Nanobody variants against a helix-turn-helix transcriptional regulator from Hyphomicrobiales

Target: MYSHPQQGVPADEVLRLRQAAGAYIRKYREALGLSQRALAKEIGIEHYTFVSQIESGRGRVPPAQMVDWARALQIPQRTFAIQMMRFYDPLTFNMIFTEESAQLFADDRDQGDRSKVSDLEARLAKLESLVANR

Starting nanobody, numbered sequentially along the chain: QVQLQESGGGLVQAGGSLRLSCAVSGSILRTSIMDWYRQAPGKQRELVASLEFLGATNYADSVKGRFTITRDNAKNTVYLQMNSLKPEDTAVYYCHADSLGFGGSYEVDDYWGQGTQVTVSS

Folding the sequences together gives this model.
């Protein structure tokens, strides 16, 4: 049974996003050969059941811990933050990331290695202007 | 409609190499996390390699240094280069896409190919 649809995402989609965030995290933990307890230790969490809850979609990675989670999972911080925003805060994600802005990062492979740094800087500056636009 | 189609599997001797391809129909390649998974008989499916849309790569410890995931946006294709193959690499290999939902969609879409068999003989 659906809750009332208001300004937000239907309850089934919220659950699906939480579970997808958990699956994303589990995917990288298992690829590294880490148990949930080992990951909890790397992050500095006393009880590994918090990792289990996040992986099943019954919890969220707290913002204050995101740097530690990204480090323990060996995911670049910006990549991890973007993915957590996609799953936990999709309305904010859609305000910052459009299909057009995401494709700017995807189209860099044909320009050759010598121009990569300047292309990355231009992409970052454009994203920063989109976030700062007010 | 999005479809993923793997190819390039087959029989190879230990120490050999294969390159798997995943042809992607639709315009999702540039904005998806692209993964390769594998599943041996009687075992759970496991991640082999992942390519984030921003370019970061991740590999299972069992394949690090031997396997490489890449993509070719012009050909709409993801590759898995597999070197120094071992009998324990024998499995069905699946291409997977975790497509980012833009433009007001809140759904997370994931797509799976049908798989391609890789058999490594000793």

All structures were computer models, and all effects on binding were predicted from them rather than measured.

Variant 1. With E52D in CDR2, the binder was predicted to bind far less avidly than its parent, the starting design. E52 had hydrogen-bonded to target Y24, Y28 and Q83 and packed against Y24 and T79, whereas D52 only grazed target R78, T79 and I82. The binder shifted, losing the salt bridge from its D35 to target K27. Aspartate keeps the charge but is one carbon shorter, so reach probably mattered.

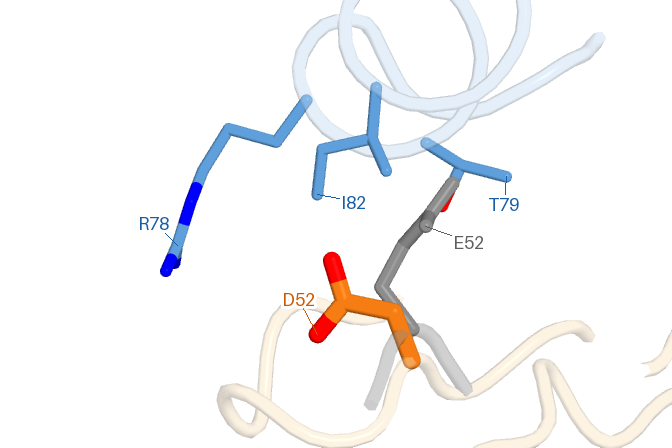
E52D near target R78, T79 and I82, with the old binder overlaid on the new pose (old side chain gray, new orange, target blue). Dashes in these pictures mark polar contacts in a single prediction; some don't hold up in repeat predictions, and the text doesn't count them.

Variant 2. For S50Y in CDR2, predicted binding suffered greatly. The small serine had packed against target Y28 and hydrogen-bonded to it. Y50 lay against target P76 instead, in a shifted pose that broke the bonds from binder D35 to target K27 and from binder E52 to target Y24. There was probably no room for a ring beside Y28.

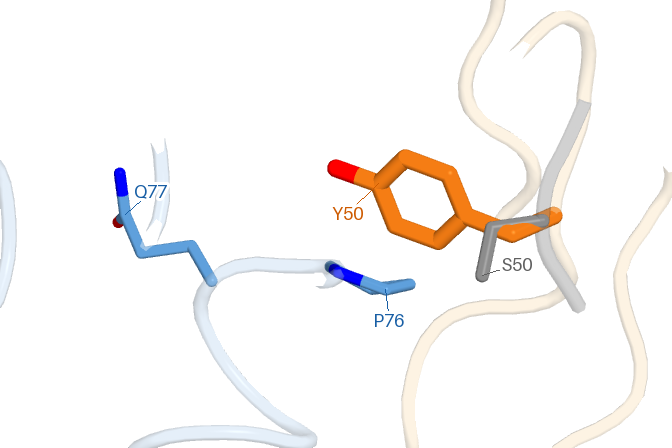
S50Y near target P76 and Q77, with the old binder overlaid on the new pose.

Variant 3. Carrying L54Q in CDR2 and F102L in CDR3, the binder was expected to underperform the parent. Q54 still packed against target F105, as L54 had. F102 had touched target F93, F97, T98, E99 and A102, but L102 reached only F93 and E99. Poorer filling of this partly aromatic patch was a plausible cause, though the mutations were not tested separately.

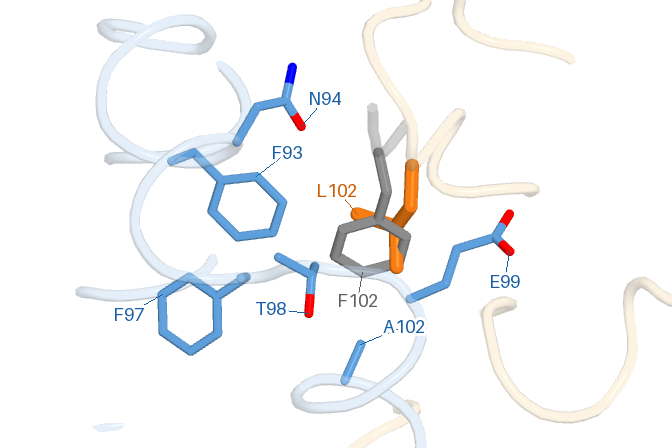
F102L with target F93, N94, F97, T98, E99 and A102.

Variant 4. The pair E52F in CDR2 and L100F in CDR3 fell far below the parent in the predictions. No reliable binding arrangement emerged. Phenylalanine could not supply the hydrogen bonds of E52 to target Y24, Y28 and Q83, and a ring at binder position 100 might have crowded target R86, where leucine had packed. Either could have been responsible.

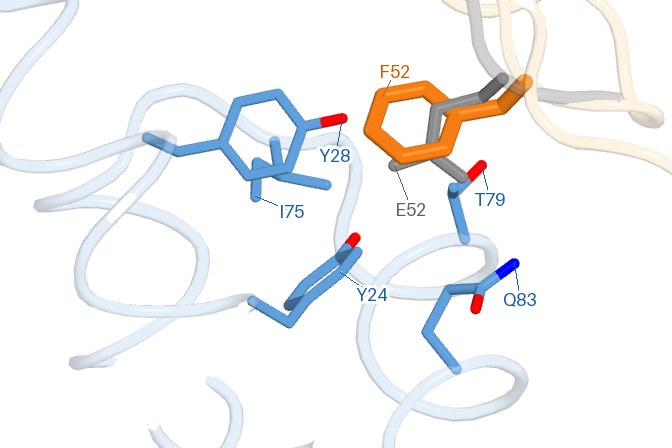
E52F with target Y24, Y28, I75, T79 and Q83.

Variant 5. With R30F in CDR1 and L54K in CDR2, the binder was predicted to hold the target much more weakly. The model could not place it with confidence. R30F removed the charge that had paired with target D107, while L54K put a charge where leucine had rested on target F105. Both were plausible liabilities.

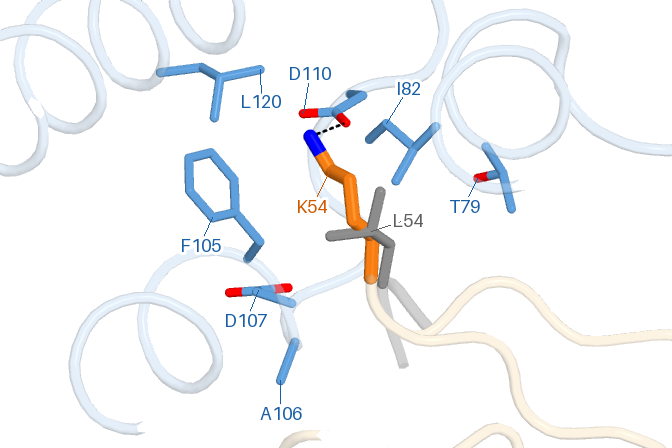
L54K with target T79, I82, F105, A106, D107, D110 and L120.

Variant 6. For F102D in CDR3, computed binding dropped sharply, and no dependable pose was found. A short carboxylate replaced the ring that had packed against target F93 and F97, and it would have sat near the acidic target E99. Together with variant 3, this suggested a need for a large nonpolar side chain.

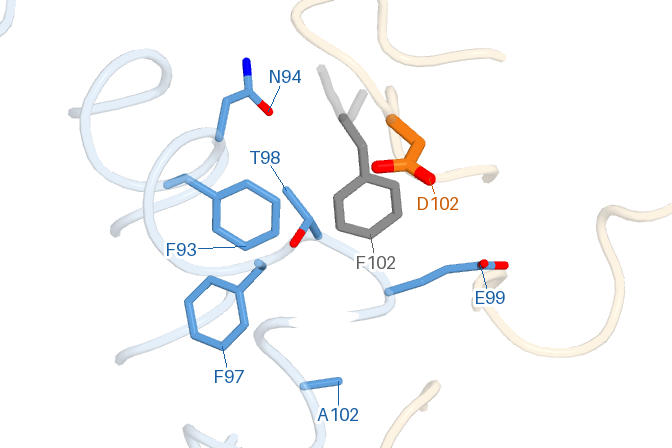
F102D with target F93, N94, F97, T98, E99 and A102.

Variant 7. With T31N in CDR1 and S105G in CDR3 included, the binder was expected to outbind the parent. N31 only brushed target A102, against which T31 had packed. S105 had scarcely met target N94, but G105 hydrogen-bonded to it through the backbone, perhaps because glycine let the loop bend more freely. Binder N58 also gained a hydrogen bond to the backbone of target Q74. Neither mutation could be credited alone, and both went into the new parent.

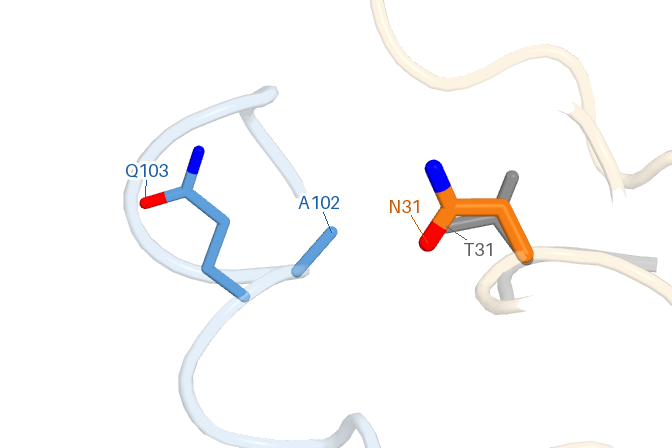
T31N with target A102 and Q103.

Variant 8. N58Y in CDR2 placed below the new parent in predicted binding. N58 had packed against target Y28 and bonded to the backbone of Q74. Y58 kept the Y28 contact but turned to target A31, packing against it and bonding to its backbone. Binder Y37 lost its contact with target K27. The compact amide may have fitted better, although the contacts did not settle why.

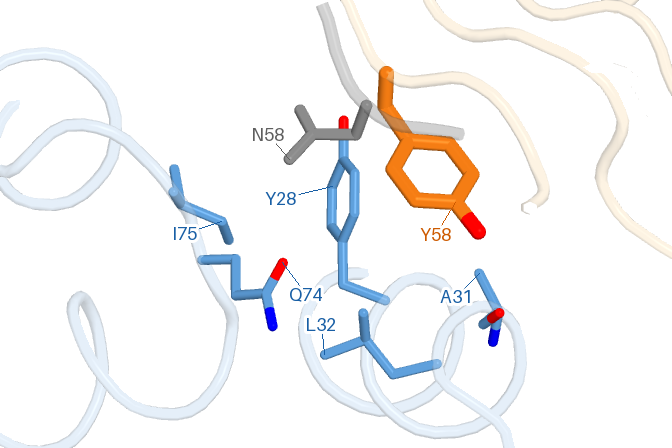
N58Y with target Y28, A31, L32, Q74 and I75.

Variant 9. With L100I in CDR3, the binder was predicted to bind more avidly. L100 had packed against target R86, and I100 kept this contact while adding target F93. Branching nearer the backbone apparently presented the same nonpolar bulk at a better angle. Elsewhere, binder R30 and F53 gained backbone hydrogen bonds with target R109, although binder R71 came close to that like charge. This variant became the parent.

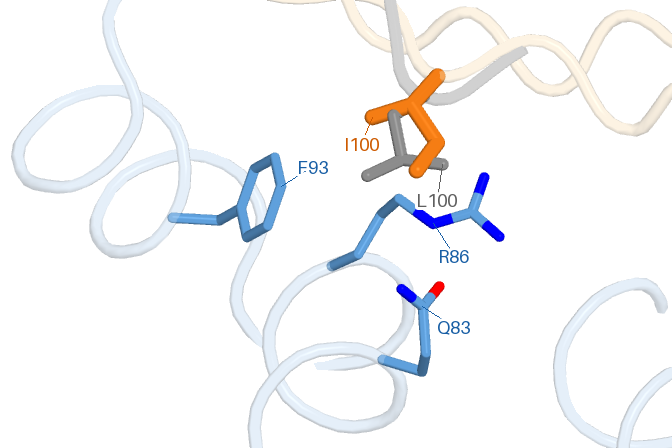
L100I with target Q83, R86 and F93.

Variant 10. For D35N in CDR1 with V108L in CDR3, modelled binding suffered badly. D35 had formed a salt bridge with target K27, while neutral N35 only skimmed target Y28. V108 had nestled among target R16, L17, A20 and F87. In a shifted pose, L108 kept F87 but otherwise met target A23, Y24 and K27. The missing charge, the longer side chain or both may have displaced the binder.

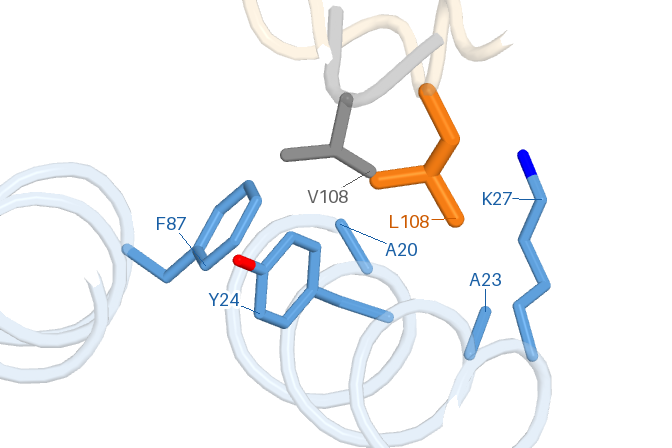
V108L near target A20, A23, Y24, K27 and F87, with the old binder overlaid on the new pose.

Variant 11. Carrying D98E and V108Y, both in CDR3, the binder was expected to trail the parent by a wide margin. E98 preserved the salt bridge to target R86. Y108 retained target L17 and A20 but lost R16 and F87, and binder R30 lost its salt bridge to target D107. Tyrosine may have been too large for the valine site, though the longer acid could also have contributed.

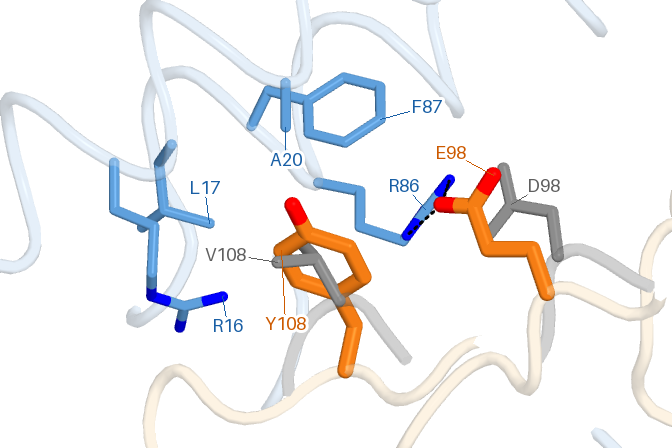
V108Y and D98E with target R16, L17, A20, R86 and F87.

Variant 12. D35G in CDR1 came out far behind the parent in the predictions. The salt bridge to target K27 vanished, G35 made no consistent contact, and the binder adopted a different pose. Here the acid was removed on its own, which supported the idea that this charge pair held the binder in position.

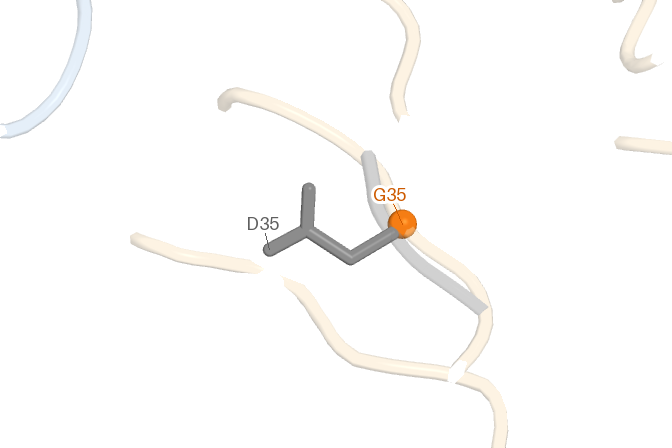
D35G with the old binder overlaid on the new pose and no target residue near enough to draw.

Variant 13. With S50E and G55R, both in CDR2, the binder was predicted to bind much less tightly. No convincing complex formed in the model. S50E put a longer, charged side chain where serine had bonded to target Y28. G55 had lain at the edge of target R109, so arginine there risked repulsion as well as a stiffer loop. The two effects could not be separated.

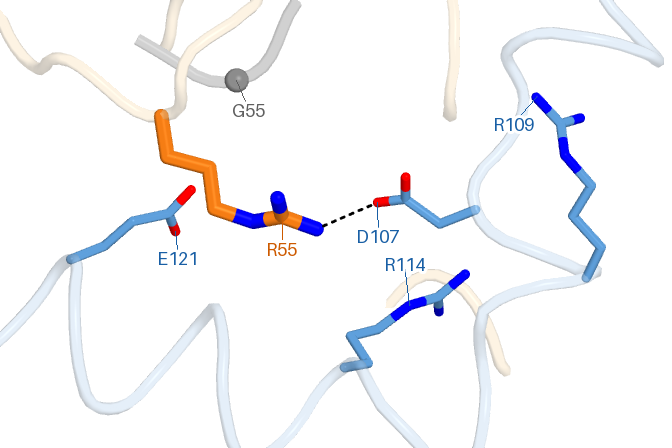
G55R with target D107, R109, R114 and E121.

Variant 14. For R30K in CDR1 with I100V in CDR3, predicted binding fell steeply. R30 had formed salt bridges with target D107 and D110. K30 made neither, though it kept the packing on target A106 and the backbone bond with R109. V100 still touched target R86 and F93. The contacts pointed to the loss of arginine's broad charged group, but valine's smaller bulk might also have counted.

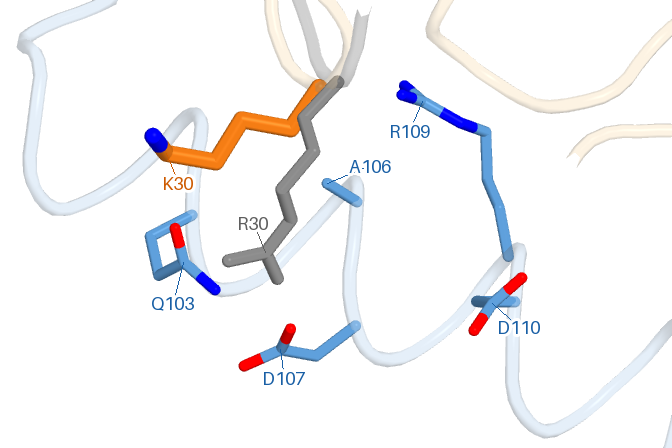
R30K with target Q103, A106, D107, R109 and D110.

Variant 15. With L54V in CDR2 included, the binder was expected to underperform the parent. L54 had only lightly touched target I82, F105 and R109. V54 packed against I82 and F105 and made a backbone hydrogen bond with target T79. However, binder R30 lost both salt bridges and its bond with target R109. The closer local fit apparently came at the expense of the neighbouring loop.

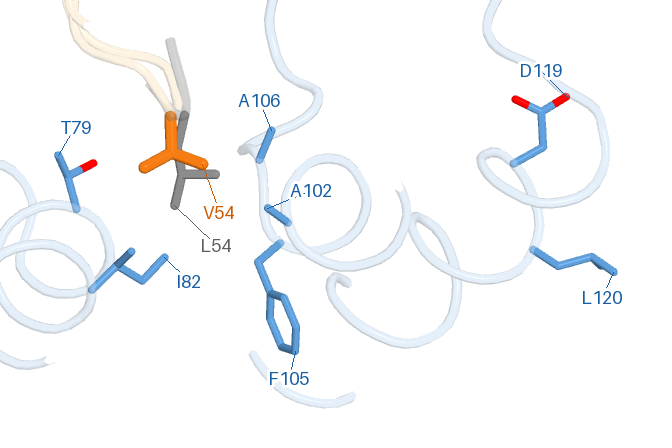
L54V with target T79, I82, A102, F105, A106, D119 and L120.

The best design was variant 9, carrying T31N, L100I and S105G. It was predicted to bind far better than the starting nanobody, with a confidently modelled interface.

Final sequence: QVQLQESGGGLVQAGGSLRLSCAVSGSILRNSIMDWYRQAPGKQRELVASLEFLGATNYADSVKGRFTITRDNAKNTVYLQMNSLKPEDTAVYYCHADSIGFGGGYEVDDYWGQGTQVTVSS

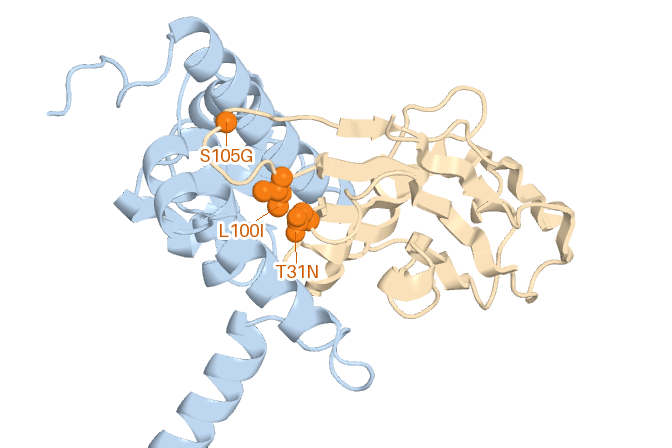
The final complex, with the target pale blue, the binder pale orange and side chains that differ from the start as orange spheres.

Against this target, the predictions favored a precise polar fit around target Y24, K27 and Y28: an acid at binder position 35, a small hydroxyl at 50 and a full-length glutamate at 52. They also favored asparagine at binder 58 near target Q74, and arginine at 30 facing target D107 and D110. In CDR3, the preferred set was aspartate at 98 against target R86, isoleucine at 100 against R86 and F93, a large aromatic at 102 against F93 and F97, and compact valine at 108 by L17, A20 and F87. Glycine at binder 105 was favored together with asparagine at 31. Binder Y106 packed broadly against target V9, P10, E13, P90 and L91 but was never varied.

The predictions argued against enlarging binder positions 50 or 108, shortening 52, neutralizing 35 or putting an acid at 102, though the evidence at 108 came only from paired mutations. Conservative swaps were not reliably safe, and added local contacts did not ensure better predicted binding when salt bridges were lost elsewhere.